User: What surface does this nanobody cover on its target, ketopantoate hydroxymethyltransferase from Paenibacillus?

Target sequence: MDQEILNDLALHLNSRITKVVLNGVYEITDFIVKEVTASTVVLNFLIPADDVSLVTLIEVKGDNLRISSKPVNVPITSDNLMLETFDITEVTN

Starting nanobody: EVQLVESGGGLVQPGGSLRLSCAASGFTISNYAMSWVRQAPGKGLEWIGTIFTSGWILYNPSLKSLVTISRDNSKNTLYLQMNSLRAEDTATYYCAAGPGGGLIALIGSGAYWGQGTTVTVSS

The predicted pose of the binder on its target:
Amino acid sequence: MDQEILNDLALHLNSRITKVVLNGVYEITDFIVKEVTASTVVLNFLIPADDVSLVTLIEVKGDNLRISSKPVNVPITSDNLMLETFDITEVTN
Amino acid sequence: EVQLVESGGGLVQPGGSLRLSCAASGFTISNYAMSWVRQAPGKGLEWIGTIFTSGWILYNPSLKSLVTISRDNSKNTLYLQMNSLRAEDTATYYCAAGPGGGLIALIGSGAYWGQGTTVTVSS
């Protein structure tokens, strides 16, 4: 599969992402970085310690769309700078 | 014991260049995603870039033309080359290690990061 098509799929995925949701309730919509490089979607965002003390679930969401859901166990004692990537790759057997 | 020690900071004039080093001990840097992050006085944390275990390097787009990340696996050391420095590049620069997966804490709980090295860009 050509890299141009993999890039187009990543651009489409990025266009569907609107927020990160912590613990089902705390929404992050102000991304420091939200872009595509090659076939990878890159999200850089801050989890503020003033607003969240323990993260047990991190979801990436769009409008009426869950894109990913990751159970975690991360106490937040200071602001956490996060990097999340989604790589679009061809699976081969 | 896991330890990251940044060095190479200091005073530099506008337009100058500087190379920062991050010496790692207690783990092998090639097995981790290694990152540079900075914080200007009174400002929030800013991600600079990450070199992944594969050697692929991803930069913050706003800084991509100004910085180069490299690593020397034989010295277990991460580098940040900065060129054409400006006053707004004055900050404390941290290196950080995270797992090689798709979700990485660069700074904060669950991350390994150093104490930082301070760069001052002033005439």

Reply: It covers a surface made mostly of beta strands. The binder's CDR3 loop runs along one strand, forming backbone hydrogen bonds with target Leu81, Leu83 and Thr85, while its framework and CDR2 lie over target Val33, Thr40, Val42 and their neighbours. Every structure and effect described here is computed rather than measured, with each outcome resting on how a predicted interface is rated. Numbering is sequential along each chain and follows no antibody scheme.

User: Call the best design so far the parent sequence, and compare each trial with it. Binder Leu103, in CDR3, rests against target Lys70, Met82 and Glu84. Weaker or stronger: the binder with p.Leu103Val?

Reply: Weaker, by prediction. The variant has no reliable pose, so its contacts are unknown. Valine is shorter and branches closer to the backbone, so it may fall short of the surface that leucine reaches.

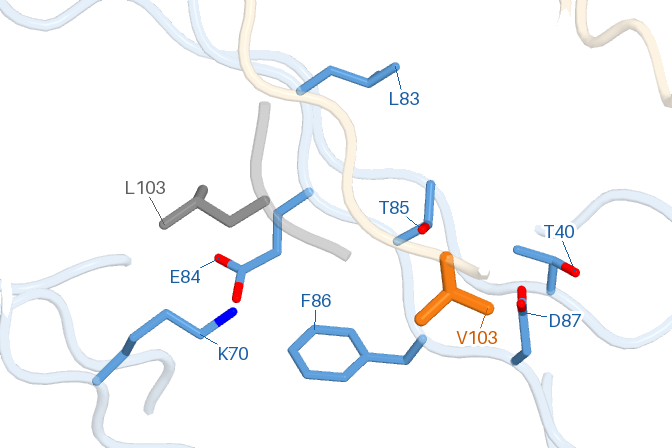
Binder p.Leu103Val overlaid near target Lys70 and Glu84, with the old side chain gray, the new one orange and target residues blue. Throughout, dashed lines are the polar contacts of just the one model drawn; some don't hold up in repeat predictions, and the text doesn't count them.

User: Binder Ile107, also in CDR3, shares a backbone hydrogen bond with target Leu81. Does p.Ile107Glu leave the binder's affinity intact?

Reply: No, predicted affinity drops sharply, and no dependable pose emerges. A negative charge may be unwelcome beside the target's nonpolar Leu81 and acidic Asp79.

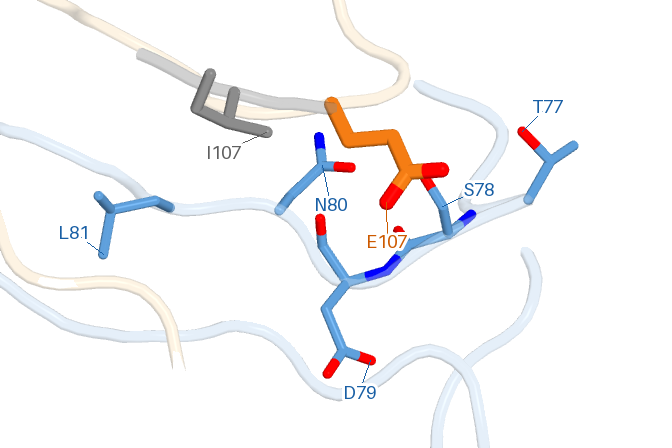
Binder p.Ile107Glu overlaid near target Asp79, Asn80 and Leu81.

User: In CDR2, binder Thr50 only grazes target Leu83. Does p.Thr50Glu improve complementarity at the interface?

Reply: No, modelled binding worsens greatly. The binder's placement is uncertain, but a larger, charged side chain would plausibly be crowded against the leucine and cut off from water.

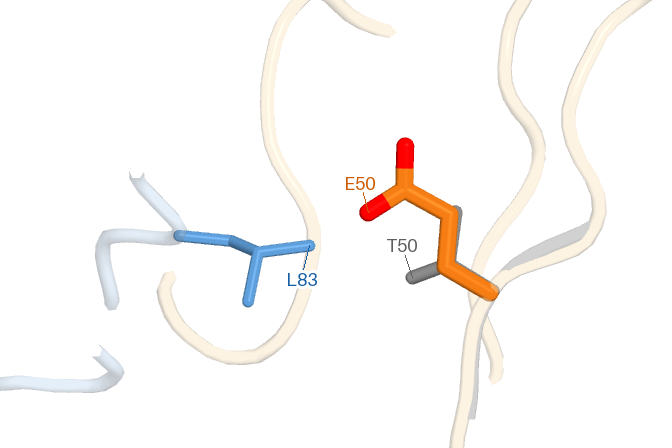
Binder p.Thr50Glu overlaid near target Leu83.

User: Back at binder Leu103, against target Lys70, Met82 and Glu84, is binding lost with p.Leu103Asp?

Reply: Yes, predicted binding declines steeply, leaving no trustworthy pose. Aspartate gives up leucine's nonpolar surface and may also be repelled by target Glu84.

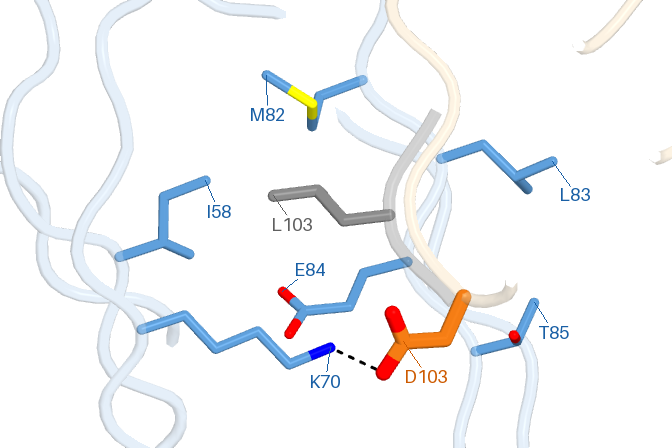
Binder p.Leu103Asp with target Ile58, Lys70, Met82 and Glu84.

User: Does p.Leu103Asn, which offers those same target residues a neutral amide, strengthen binding?

Reply: No, binding is expected to get much weaker, and the pose is again unresolved. Since asparagine has no charge, the loss of leucine's shape and hydrophobic bulk is probably harmful in itself.

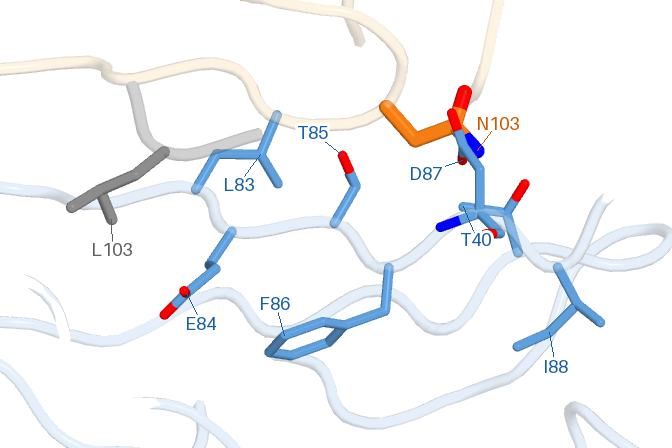
Binder p.Leu103Asn overlaid near target Leu83, Glu84 and Thr85.

User: Binder Gly108, in CDR3, brushes target Ser78, Asp79 and Asn80. Does the p.Gly108Thr variant still hold onto the target as well as before?

Reply: No, it is predicted to hold on far less well, with no convincing placement. There may be no room for a side chain here, or the loop may need a bend that glycine adopts more easily.

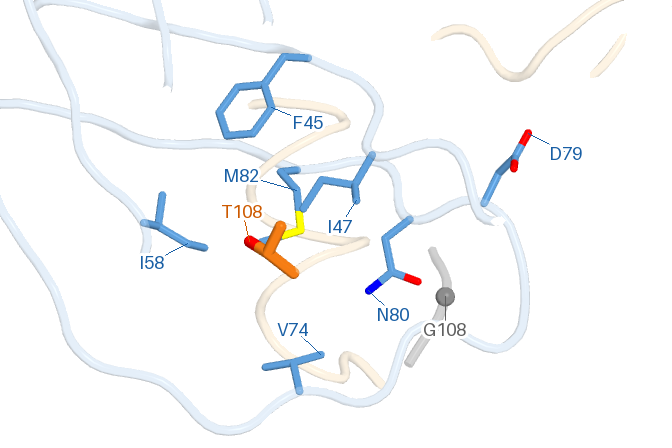
Binder p.Gly108Thr overlaid near target Val74, Asp79, Asn80 and Met82.

User: Binder Leu106, in CDR3, pairs with the backbone of target Leu81 and nestles against Leu81 and Leu83. Weaker or stronger: the binder with p.Leu106Thr?

Reply: Much weaker in the prediction, which leaves the new contacts uncertain. Small, polar threonine is probably a poor cover for those target leucines.

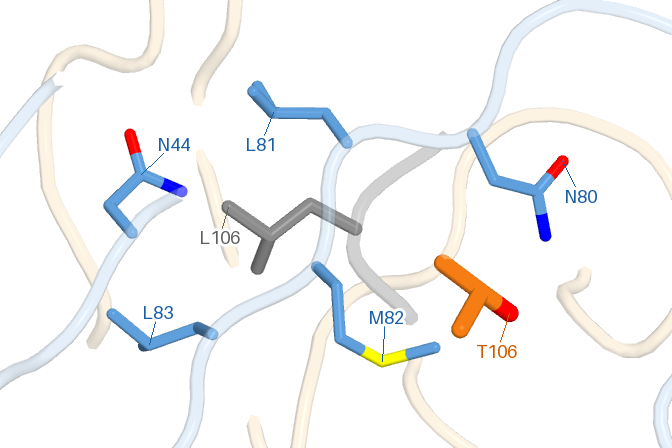
Binder p.Leu106Thr with target Asn44, Leu81 and Leu83.

User: Does p.Leu103Glu, replacing the binder leucine beside target Lys70, Met82 and Glu84, leave affinity intact?

Reply: No, computed affinity falls a long way, and the complex has no settled arrangement. Glutamate could in principle pair with target Lys70, but lost nonpolar contact and the nearby Glu84 may outweigh that. The starting design remains the parent sequence.

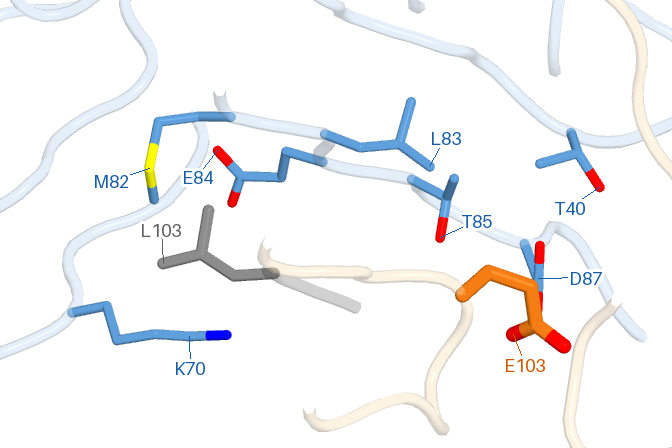
Binder p.Leu103Glu overlaid near target Lys70, Met82 and Glu84.

User: Binder Gly102, in CDR3, makes a backbone hydrogen bond with target Thr85. Does p.Gly102Ser improve complementarity?

Reply: Yes, predicted binding improves. Serine keeps that bond and adds a hydrogen bond to target Lys70, which probably helps secure this end of the paired strand. Ser102 enters the parent sequence.

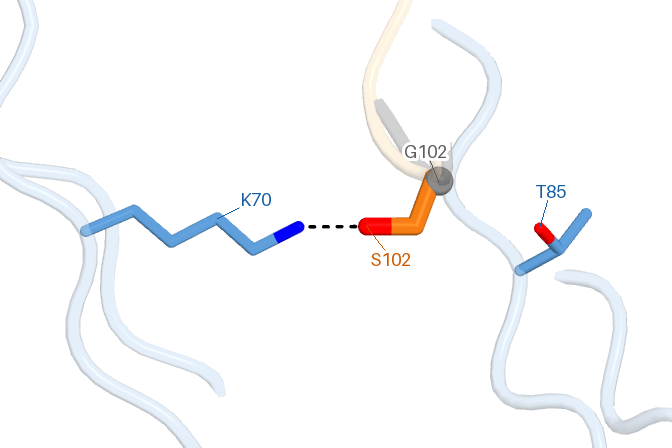
Binder p.Gly102Ser with target Lys70 and Thr85.

User: Binder Ile107 is still bonded through its backbone to target Leu81. Is binding lost with p.Ile107Trp?

Reply: No, the prediction shows a gain, and Trp107 is carried forward. The backbone bond persists and nothing new appears, so the contacts don't explain the improvement.

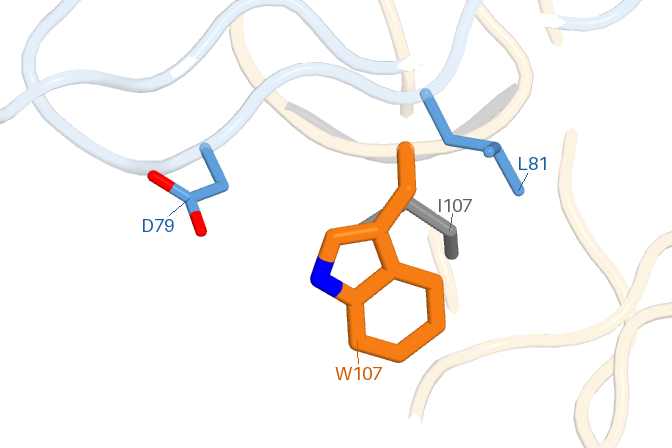
Binder p.Ile107Trp with target Asp79 and Leu81.

User: Binder Ser109, in CDR3, hydrogen-bonds to the backbone of target Pro75 and, through its own backbone, to target Asn80. Does p.Ser109Trp strengthen binding?

Reply: No, modelled binding gets far weaker. Tryptophan finds no consistent contact with the target. Its large ring probably cannot fit where serine's small hydroxyl meets the target loop.

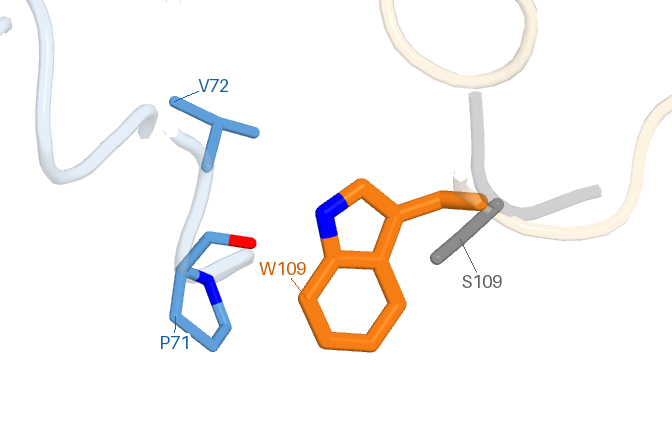
Binder p.Ser109Trp overlaid near target Pro71 and Val72.

User: In the parent sequence, Leu103 now touches target Met82 and Glu84, while Ser109 bonds to target Pro75 and Asn80. Does the p.Leu103Trp + p.Ser109Asn variant hold on as well as before?

Reply: No, its predicted hold is much poorer. Binder Trp103 reaches target Ile58, Val72 and Val74 as well as Met82 and Glu84. Binder Asn109 keeps the Asn80 bond and leans on target Val74 and Pro75, but loses the hydrogen bond to Pro75. Touching more residues need not mean a better fit, though this trial cannot show which substitution does the harm.

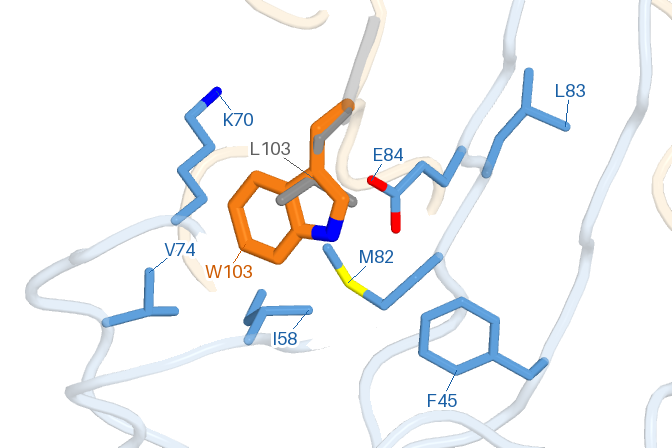
Binder p.Leu103Trp with target Ile58, Val74, Met82 and Glu84.

User: Binder Ser102 bonds to target Lys70 and Thr85, and binder Ser109 to target Pro75 and Asn80. Weaker or stronger: the binder with p.Ser102Gly + p.Ser109Glu?

Reply: Far weaker, as computed. Gly102 retains only the Thr85 bond. Glu109 touches target Pro75 and bonds to Thr77 and Asn80, but the hydrogen bond to Pro75 is gone. Undoing the earlier serine gain probably contributes, while glutamate's share is not isolated.

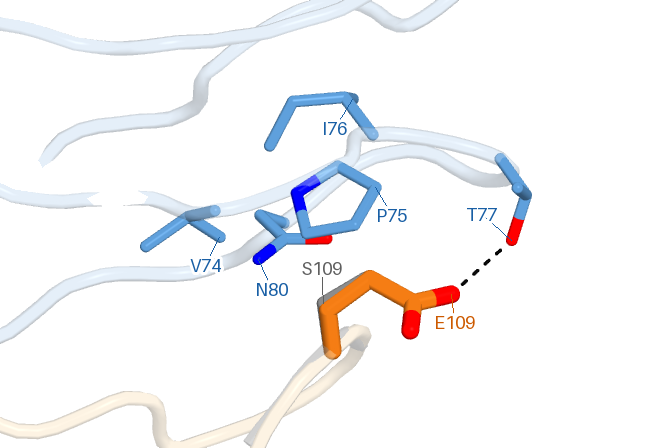
Binder p.Ser109Glu with target Pro75, Thr77 and Asn80.

User: Binder Leu106 lies on target Leu81 and Leu83, with a backbone bond to Leu81, and binder Ser109 holds target Pro75 and Asn80. Does p.Leu106Asp + p.Ser109Glu leave affinity intact?

Reply: No, predicted affinity drops heavily. Neither new residue keeps a stable contact, and the binder shifts: its Val37 leaves target Leu81, its Trp47 leaves target Val42, and its Trp56 moves from target Thr40 to Thr37 and Val42. A charge facing the leucines is a plausible cause, but either substitution could contribute.

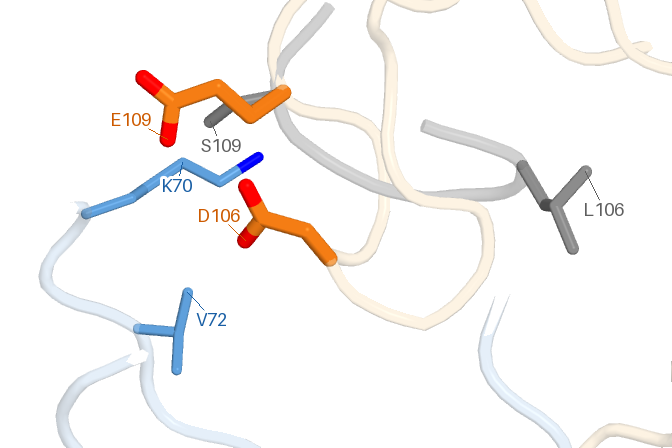
Binder p.Leu106Asp + p.Ser109Glu overlaid near target Lys70 and Val72.

User: With Ser102 and Trp107 in the parent sequence, binder Leu103 sits against target Met82 and Glu84. Does p.Leu103Glu improve complementarity in this setting?

Reply: No, modelled binding again worsens greatly. Glutamate still touches both residues, and binder Ser102 gains a hydrogen bond to target Thr85. However, the new carboxylate lies close to that of target Glu84, which suggests repulsion on top of the loss of leucine.

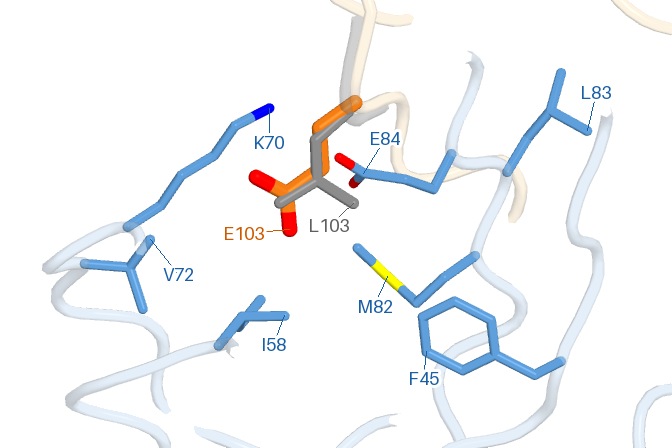
Binder p.Leu103Glu with target Lys70, Met82 and Glu84.

User: Binder Trp56, in CDR2, rests on target Thr40, and binder Ile104, in CDR3, pairs with the backbone of target Leu83. Is binding lost with p.Trp56Lys + p.Ile104Trp?

Reply: No, it is predicted to increase, and both substitutions join the parent sequence. Lys56 hydrogen-bonds to target Thr40 and forms a salt bridge with target Asp87. Trp104 keeps the backbone bond and also presses against Leu83. Elsewhere, binder Leu103 trades target Met82 for Ile58, and binder Leu58 leaves target Thr37. Charge pairing and added nonpolar contact could both help, but their effects cannot be separated.

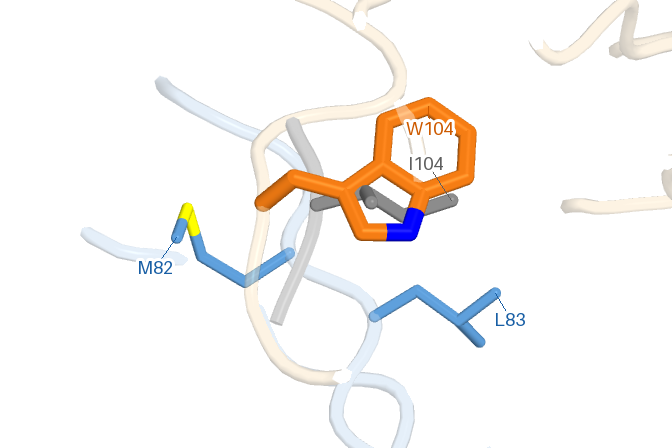
Binder p.Ile104Trp with target Met82 and Leu83.

User: Binder Trp104 now both bonds to and rests on target Leu83. Does p.Trp104Pro strengthen binding?

Reply: No, binding is expected to get much weaker. Proline touches target Met82 and Leu83 and retains a backbone bond with Leu83. However, binder Ser102 loses its pairing with target Thr85 and now reaches target Lys70 through its backbone instead. Proline's rigid ring and missing amide hydrogen probably distort the paired strand.

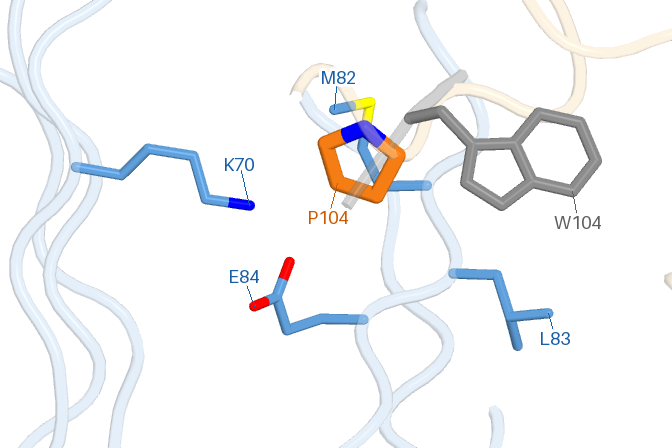
Binder p.Trp104Pro with target Lys70, Met82 and Leu83.

User: Binder Trp107 shares a backbone hydrogen bond with target Leu81. Does the p.Trp107Lys variant still hold on as well?

Reply: No, it holds on far less well in the model, although that bond survives. Contacts change elsewhere: binder Trp47 loses target Asn44 and binder Pro61 loses target Val33, while binder Leu45, Leu58 and Leu103 gain contacts. These changes offer no clear explanation, but the poor results for both lysine and glutamate suggest that this position prefers a nonpolar side chain.

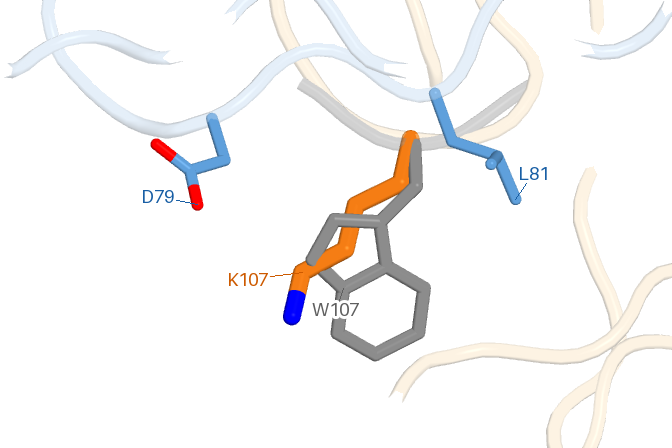
Binder p.Trp107Lys with target Asp79 and Leu81.

User: Which design comes out best overall?

Reply: The one carrying p.Trp56Lys + p.Gly102Ser + p.Ile104Trp + p.Ile107Trp. It is predicted to bind far better than the starting nanobody, and its interface is modelled with confidence.

Its sequence: EVQLVESGGGLVQPGGSLRLSCAASGFTISNYAMSWVRQAPGKGLEWIGTIFTSGKILYNPSLKSLVTISRDNSKNTLYLQMNSLRAEDTATYYCAAGPGGSLWALWGSGAYWGQGTTVTVSS

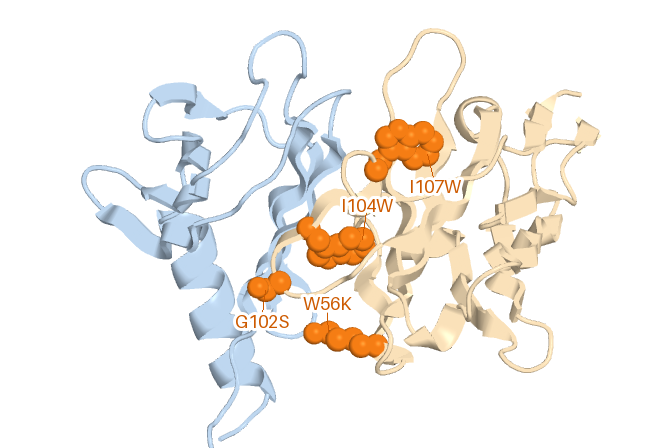
The whole complex, with the target pale blue, the binder pale orange and the side chains that differ from the start as orange spheres.

User: What does this target want from a binder?

Reply: The predictions favor a CDR3 that pairs with the target's strand, with binder positions 102, 104, 106 and 107 bonding to the backbone of target Thr85, Leu83 and Leu81. Along that stretch of the binder, they favor leucine at 103 and 106, a large aromatic at 107, and glycine at 108. Small hydroxyls suit the ends, where Ser102 reaches target Lys70 and Ser109 reaches target Pro75.

Binder Lys56, near target Asp87, and Trp104, on target Leu83, are favored as a pair. Binder framework residues Val37, Trp47 and Pro61 cover the sheet alongside, though no trial tests them.

The predictions argue against shortening binder Leu103 or making it polar or acidic, and against threonine at 106 or 108, either charge at 107, glutamate at 50 and proline at 104. Every variant with a larger residue at 109 also fares badly, although only tryptophan is tested there alone.